The target is a glycosyltransferase family 4 protein from Serratia marcescens.

Target sequence: QEKYLLAVSSPNFHKNFHGMLKAFAMLDDKIDIKLKIIGRSADNFNKQMYASAENTNSNIEFLGRVDDLELVKLYQNATAFVFPSFYEGFGIPPLEAQSCGCPVIASSSASIPEVLGTSALYFDPYKIDEIATAMETIVCNDSVREELIRLGFENTRRFSWGKSAQAVDKIISQYL

Starting minibinder sequence: PPKRRPGETAEEARERLRRELLPRLEAQDPEMVRVAFTLAYGETEEERERARARLEEMLEEAAR

The predicted pose of the binder on its target:
Amino acid sequence: QEKYLLAVSSPNFHKNFHGMLKAFAMLDDKIDIKLKIIGRSADNFNKQMYASAENTNSNIEFLGRVDDLELVKLYQNATAFVFPSFYEGFGIPPLEAQSCGCPVIASSSASIPEVLGTSALYFDPYKIDEIATAMETIVCNDSVREELIRLGFENTRRFSWGKSAQAVDKIISQYL
Amino acid sequence: PPKRRPGETAEEARERLRRELLPRLEAQDPEMVRVAFTLAYGETEEERERARARLEEMLEEAAR
Repeated sequence: QEKYLLAVSSPNFHKNFHGMLKAFAMLDDKIDIKLKIIGRSADNFNKQMYASAENTNSNIEFLGRVDDLELVKLYQNATAFVFPSFYEGFGIPPLEAQSCGCPVIASSSASIPEVLGTSALYFDPYKIDEIATAMETIVCNDSVREELIRLGFENTRRFSWGKSAQAVDKIISQYL
Repeated sequence: PPKRRPGETAEEARERLRRELLPRLEAQDPEMVRVAFTLAYGETEEERERARARLEEMLEEAAR
């Protein structure tokens, strides 16, 4: 099966998509892994960056928009999800990945460690070489990957009831 | 107008929908987690509105 890292594209600079692309380009040539990117390219802002990245490295694939069923399959089959943001309020995508059994490598910035605790492999998002090292570690160390999968399932249970259920119930109560 | 099953009051329909959807969140269904967490914790209004729209689609599907 084809191995790949998964990420979501964003035009927002604090999501650090550019740093992730640079780190992936630094990976050792012997590492056989693809980078699959979901989400809509920002119009002019990101089009040249995406085209340049694909032209420079054939292992980078931009998938564009995918539906919810395809997204679940992408998470389920990914080697890891890369979440390189400089800043986040909560960080929904890492939790989505963990719910699908997809281990997370993530930025150590802001509140991200408060949400993910010990369930992610962390890097300093301002240090491109650290991002690349985290990518190499998760691809090359099955035991690290398997432990992060287990810890990820445990982490998501912290958020599965309570406020999220109340938000859904509020909308159900207003339906009809 | 929202759909209900024959003979079902609005509150009965809402209870049925709760029984069909809320357990998916407890079971950590990825789609349900994404919708519920984005509604509760989403950073932008656009994200929250998309999650609301998706939940409404799920409600329409379950209401049939």

Every structure and outcome here is a computer prediction, and none comes from a lab measurement.

## Step 1: A40V+Y41E

In the binder's second helix, A40 rests on the target's K163 and S164, and Y41 on F90 and K163. What happens with A40V+Y41E?

The pair brings a large predicted loss, with no reliable binding pose. Glutamate might pair with K163, but it probably cannot replace an aromatic ring against F90. This step alone cannot separate the two substitutions.

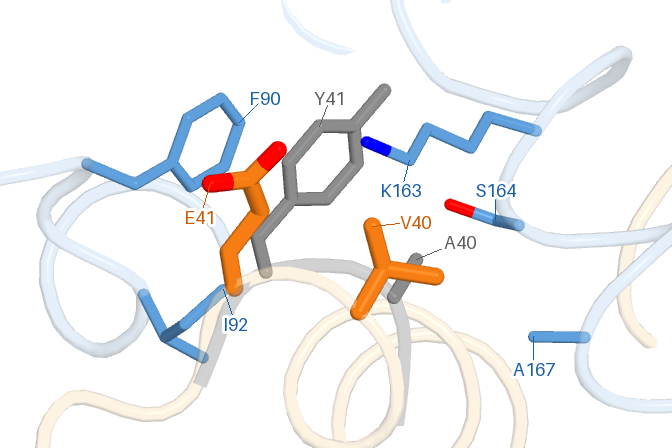
A40V+Y41E is overlaid on the earlier pose near F90, K163 and S164, with old side chains gray, new ones orange and target residues blue. Only one of the repeated predictions is pictured each time, with dashes for its possible hydrogen bonds; only those that persist from model to model count as bonds in the text.

## Step 2: L22V

L22, in the binder's first helix, touches the target's V168. How does the smaller valine of L22V compare?

It is predicted to destabilize the complex, and its placement is uncertain. Valine is still hydrophobic, but it may be too short to reach the target and is less suited to a helix.

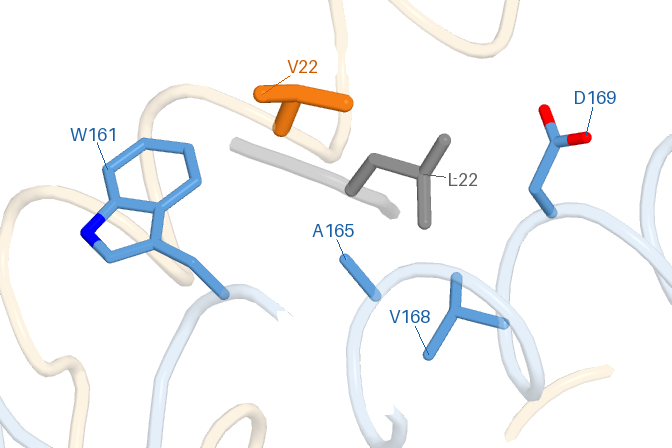
L22V is shown with the target's W161, A165, V168 and D169.

## Step 3: L22A+F37Q

Binder L22 meets the target's V168, while F37 in the second helix lies among F90, I92, L95, F159, S160 and S164. What does L22A+F37Q do?

The predicted loss is large, and no convincing pose emerges. Alanine shortens position 22 further, and glutamine brings a polar amide to a mostly oily patch. Either could be costly.

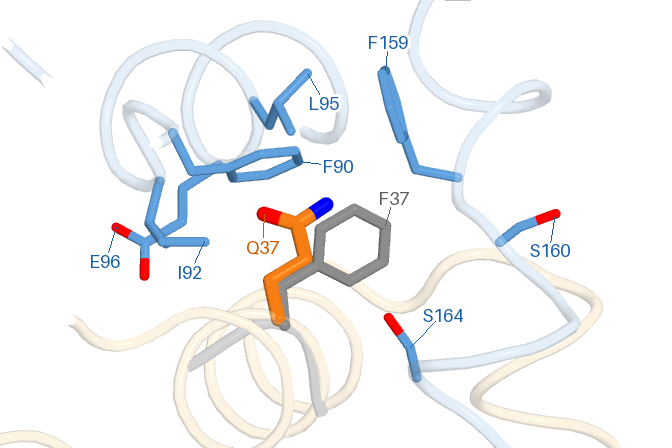
F37Q is overlaid on the earlier pose near the target's F90, I92, L95 and F159.

## Step 4: A40V

Binder A40 sits against the target's K163 and S164. What does A40V do by itself?

Predicted stability is about the same, so alanine stays. V40 touches only K163, binder F37 loses I92 and Y41 loses K163, while E60 gains a backbone hydrogen bond to the target's Y175. Since valine is tolerated, Y41E looks like the main problem in step 1.

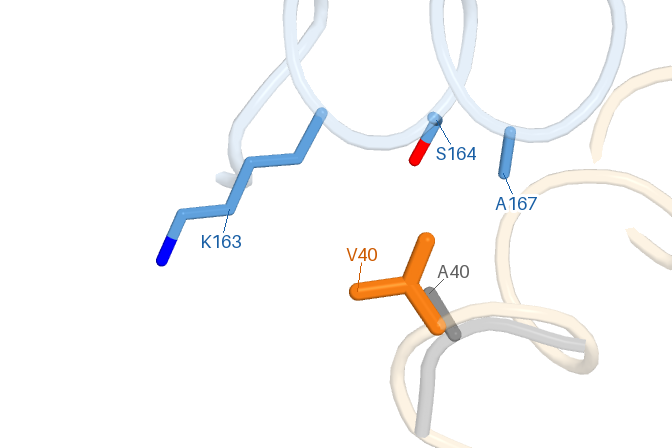
A40V is shown beside the target's K163, S164 and A167.

## Step 5: L59K

In the binder's third helix, L59 lies against the target's I172 and Y175. How does L59K fare?

A large predicted loss follows, with no dependable pose. Lysine has a long carbon stem, but its charged tip is probably a poor match for these hydrophobic neighbors.

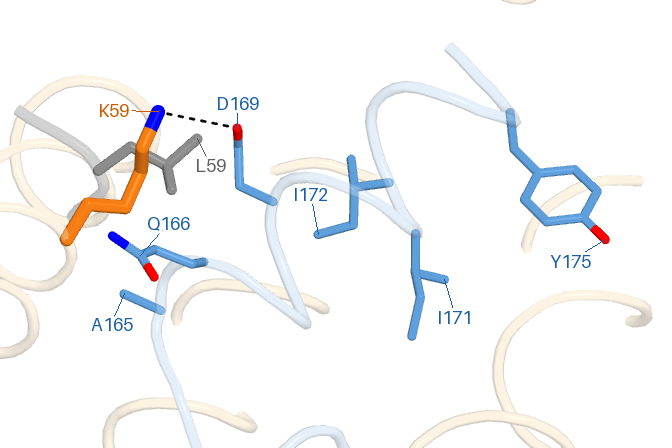
L59K is shown near the target's I171, I172 and Y175.

## Step 6: L22M+F37L

Binder L22 contacts the target's V168, and F37 covers the patch around L95 and F159. What if both change but stay hydrophobic, in L22M+F37L?

The result is a predicted gain, and this becomes the best design so far. M22 reaches A165 and I172 as well as V168, while L37 keeps only L95 and F159. Methionine's reach may help, or leucine may fit more easily than a ring, but neither substitution is tested alone.

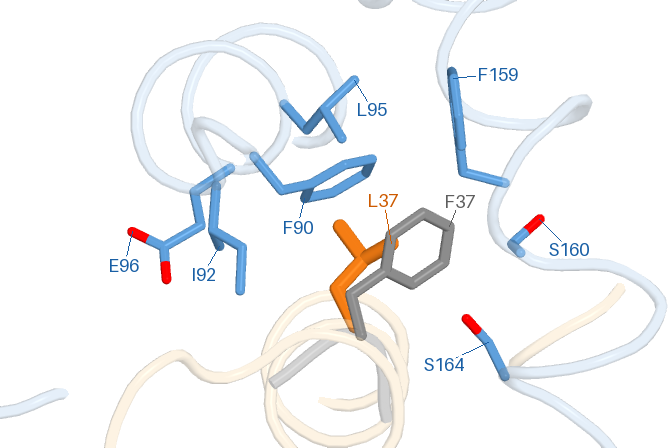
F37L is shown among the target's F90, I92, L95 and F159.

## Step 7: K3L+L37A

K3, in the binder's opening loop, touches the target's L176, and L37 touches L95 and F159. Where does K3L+L37A lead?

It is predicted to destabilize the complex greatly, leaving the pose unresolved. Alanine probably leaves a gap over the hydrophobic patch, though K3L may also contribute.

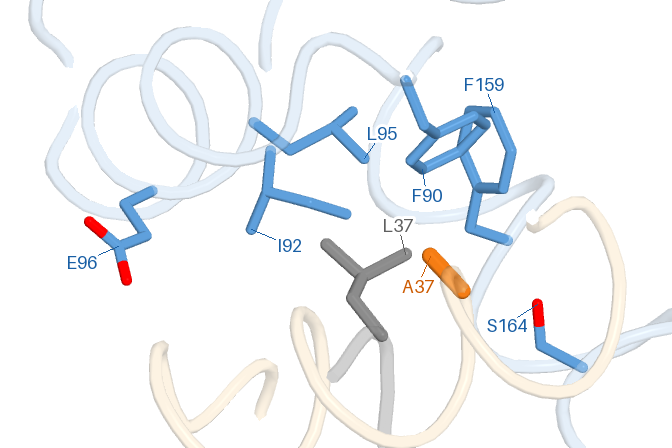
L37A is shown with the target's F90, L95 and F159.

## Step 8: R34M

R34, in the binder's second helix, forms salt bridges with the target's D68 and E96. What comes of removing its charge with R34M?

The substitution is predicted to stabilize the complex and is carried forward. M34 rests on L71 and E96, and binder V33 now touches S160. Nonpolar packing may be worth more here than salt bridges that compete with water. The gain comes even though binder E43 and R50 now approach like charges, the target's E88 and R65 respectively.

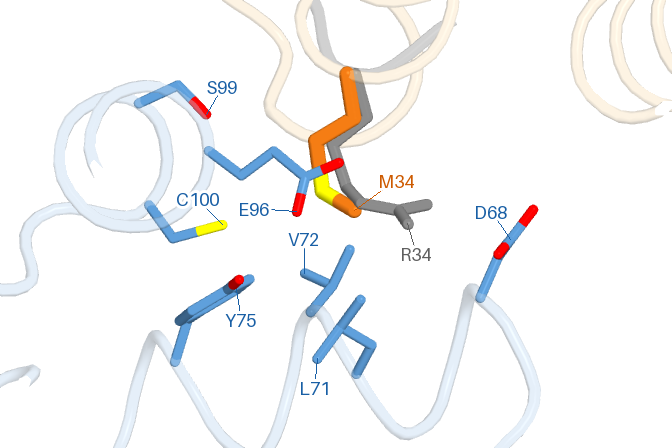
R34M is shown near the target's D68, L71, V72 and E96.

## Step 9: L37H+Y41S

Binder L37 touches the target's L95 and F159, and Y41 now spans F90, I92, F159 and K163. How does this region respond to L37H+Y41S?

The design suffers a large predicted loss and has no trustworthy pose. Histidine is more polar than leucine and serine is far smaller than tyrosine, so together they probably leave the patch poorly covered.

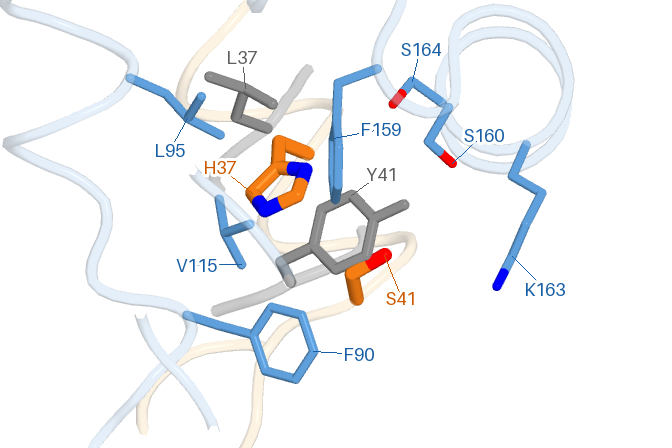
L37H+Y41S is shown with the target's F90, L95, F159 and K163.

## Step 10: E56M

E56, in the binder's third helix, has no consistent contact with the target. Does E56M make a difference?

The prediction is essentially unchanged, and glutamate stays. M56 does reach the target's Y175, but that contact apparently adds little, perhaps because binder L17 and L59 already touch this ring.

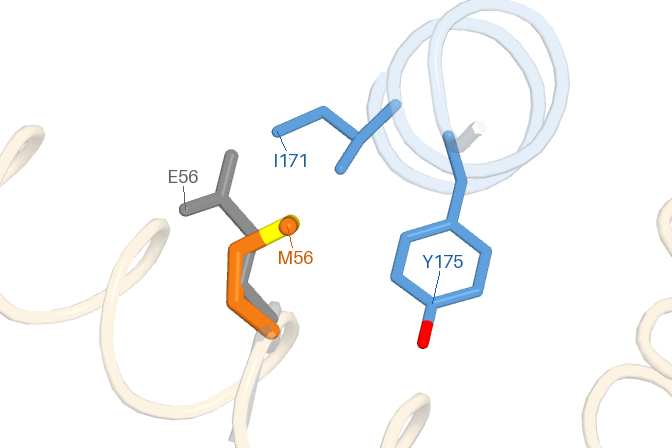
E56M is shown beside the target's I171 and Y175.

## Step 11: L39I+L59R

Binder L39, in the second helix, lies on the target's A167, V168 and I171, and L59 on I172 and Y175. What follows from L39I+L59R?

The complex is predicted to be much less stable, with no clear pose. As in step 5, a positive charge at position 59 is a likely cause, although isoleucine's different branching may also disturb position 39.

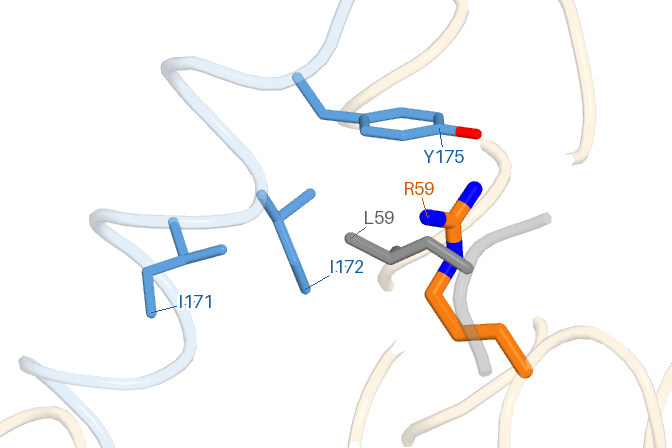
L59R is overlaid on the earlier pose near the target's I171, I172 and Y175.

## Step 12: L37F+A40L

Binder L37 touches the target's L95 and F159, while A40 touches K163 and S164 and makes a backbone hydrogen bond with K163. How do the larger side chains of L37F+A40L fare?

They give a large predicted loss. F37 keeps the same partners, and L40 adds A167 but loses the hydrogen bond. Binder Q28 and V33 also lose S160, and Y41 loses K163. The combined bulk may shift the helix out of place.

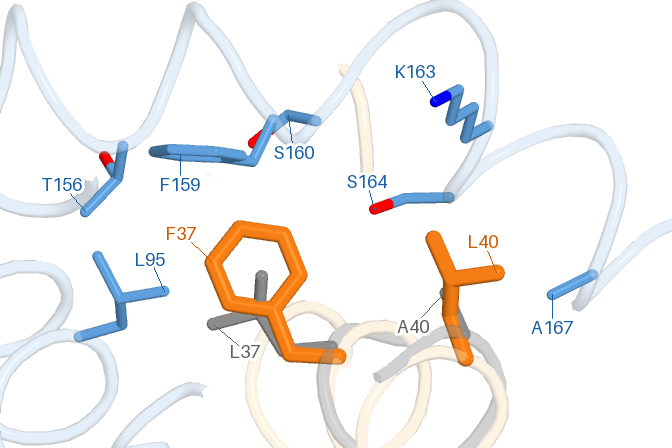
L37F+A40L is shown with the target's L95, F159, K163, S164 and A167.

## Step 13: R52F+L55Y

In the binder's third helix, R52 touches the target's I171 and hydrogen bonds to Q174, while L55 touches V168 and I171. What is the effect of R52F+L55Y?

The two rings are predicted to destabilize the complex sharply. Both keep the old packing partners, and Y55 adds a hydrogen bond to the backbone of V168. However, the Q174 bond disappears and binder L39 loses A167 and V168, which suggests crowding.

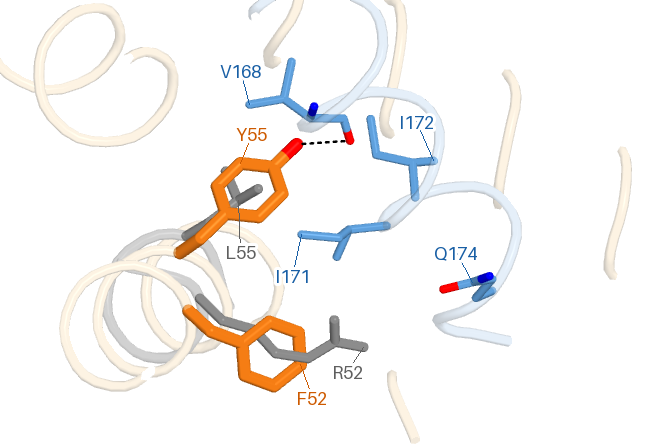
R52F+L55Y is shown beside the target's V168, I171, I172 and Q174.

## Step 14: A36Q

A36, in the binder's second helix, sits against the target's S164. What happens with A36Q?

This single substitution causes a large predicted loss, and the binder has no well-defined placement. The helices probably approach too closely here to admit glutamine, even though it could in principle hydrogen bond to serine.

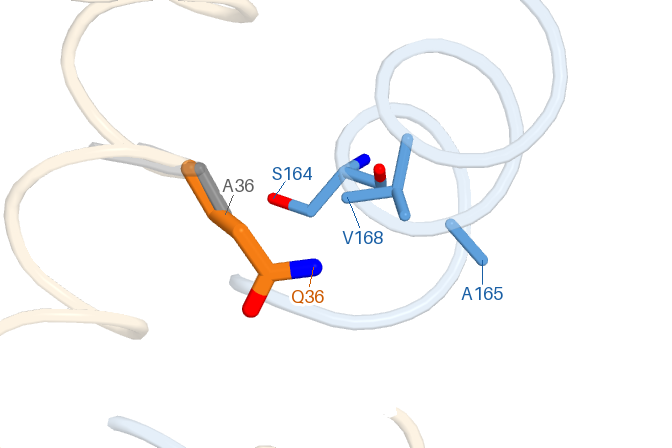
A36Q is shown near the target's S164, A165 and V168.

## Step 15: M32A

M32, early in the binder's second helix, touches the target's V168. How much does trimming it with M32A matter?

It matters a great deal, giving a large predicted loss. A32 has no lasting target contact, although binder L25 now reaches V168. One lost contact hardly explains so much, so methionine may also support the binder's own packing.

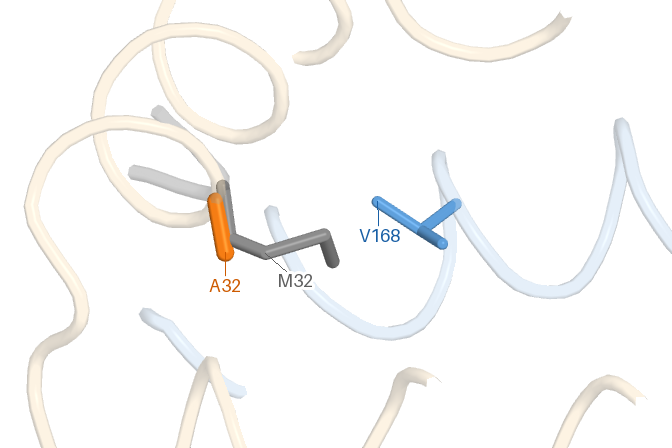
M32A is shown with the target's V168.

## Step 16: A10E+M32Y

A10, in the binder's first helix, only grazes the target's L176, and M32 contacts V168. What does A10E+M32Y bring?

The pair is predicted to destabilize the complex. E10 settles against L176 and Y32 keeps V168, but contacts nearby are rearranged. Binder A13 and L17 gain L176 while R4 loses it, and R18 loses both I172 and its hydrogen bond to S173. These exchanges may be unfavorable overall.

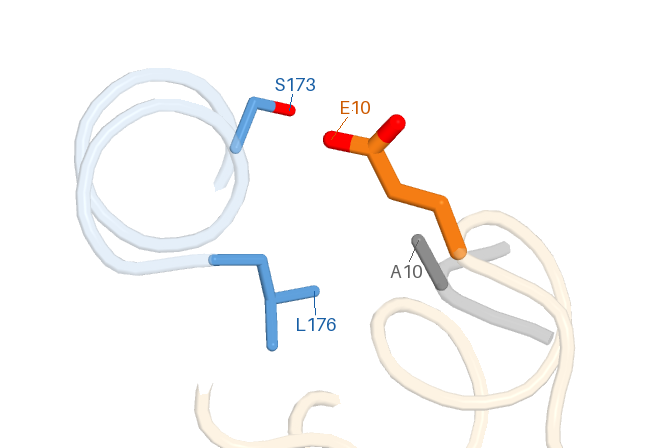
A10E is shown near the target's S173 and L176, with the old binder overlaid on the new pose.

## Step 17: R18K+M34K

R18, in the binder's first helix, forms a salt bridge with the target's D169, touches I172 and hydrogen bonds to S173. M34 rests on L71 and E96. How does R18K+M34K compare?

The lysines bring a predicted loss. K18 keeps D169 and I172 but loses the S173 bond, while K34 restores salt bridges to D68 and E96 and gives up L71. This fits the preference for nonpolar packing in step 8, though either substitution could be responsible.

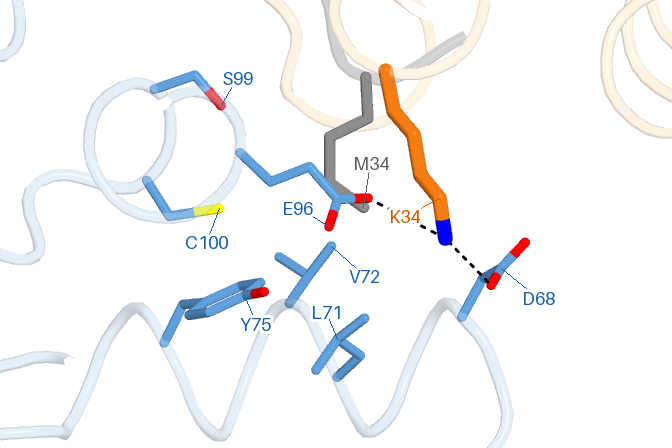
M34K is shown near the target's D68, L71 and E96.

## Step 18: M32Y

Binder M32 lies against the target's V168. What does M32Y do without A10E?

The predicted loss is large, exceeding that of the pair in step 16. Y32 holds no stable target contact, and binder M22 also loses V168. With both alanine and tyrosine faring poorly, this position seems to suit methionine's size and flexibility. The contacts do not clearly explain why A10E softens the loss.

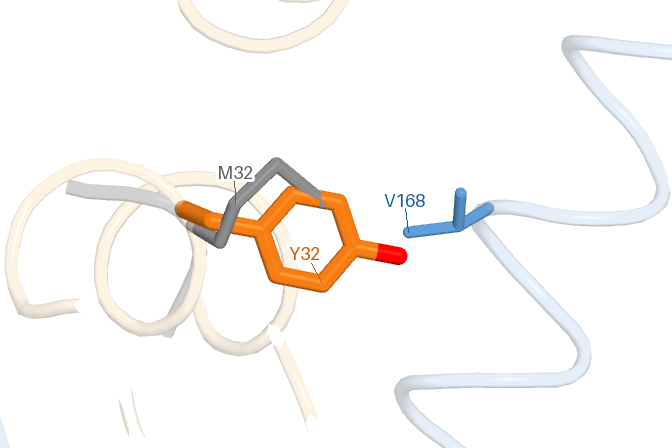
M32Y is shown with the target's V168.

## Step 19: L17I+E31P

L17, in the binder's first helix, touches the target's Y175, while E31, near the start of the second helix, just brushes L69. What results from L17I+E31P?

The pair yields a predicted gain and is kept. I17 still touches Y175, and P31 only skims V72. Elsewhere, binder L25 gains W161, R54 forms a salt bridge with D68, and R50 no longer sits near R65. Proline may steady the start of the helix while removing a negative charge near the acidic D68, but neither substitution is isolated.

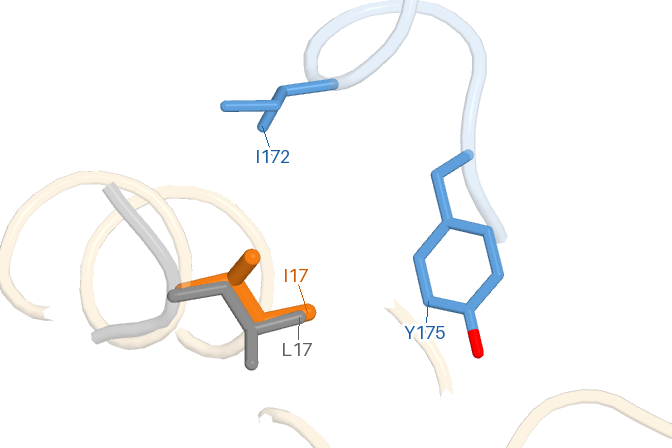
L17I is shown beside the target's I172 and Y175.

## What the predictions favor

The best design overall carries L17I+L22M+E31P+M34 in place of R34, together with F37L. It shows a large predicted gain over the start, and its interface is modelled with confidence.

Final sequence: PPKRRPGETAEEARERIRRELMPRLEAQDPPMVMVALTLAYGETEEERERARARLEEMLEEAAR

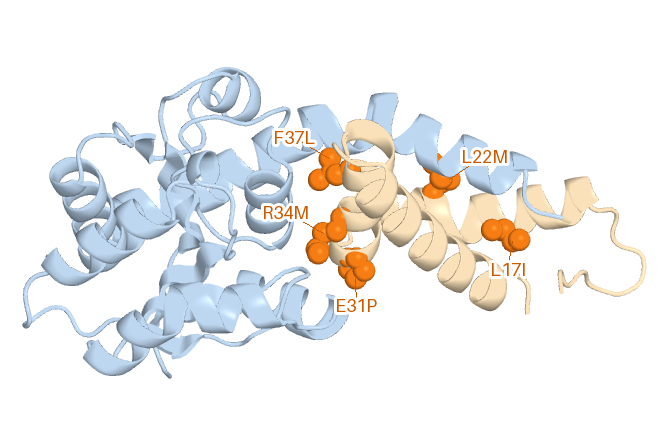
The final complex is shown with the target pale blue, the binder pale orange and the side chains that differ from the start as orange spheres.

The predictions favor hydrophobic side chains of well-matched size. Binder L37 and Y41 cover the target's F90, I92, L95 and F159, and variants that make them polar or very small fare poorly. Binder L39, L55 and L59 line V168, I171, I172 and Y175, with position 59 preferring leucine to a positive charge.

Methionine is favored at binder position 34, against the target's L71, V72 and E96, and it serves well at 22, near W161 and A165. It is also worth keeping at 32, although that residue has no steady target contact in the final model. Small residues suit positions 36 and 40, facing K163 and S164: alanine at both, with valine tolerated at 40.

Polar contacts complete the modelled interface, with binder R18 meeting the target's D169 and S173, R52 meeting Q174, and R54 meeting D68. The predictions argue against shortening position 22, adding bulk where the helices meet closely, introducing rings at 52 and 55 together, and assuming that an extra contact or salt bridge makes a better design.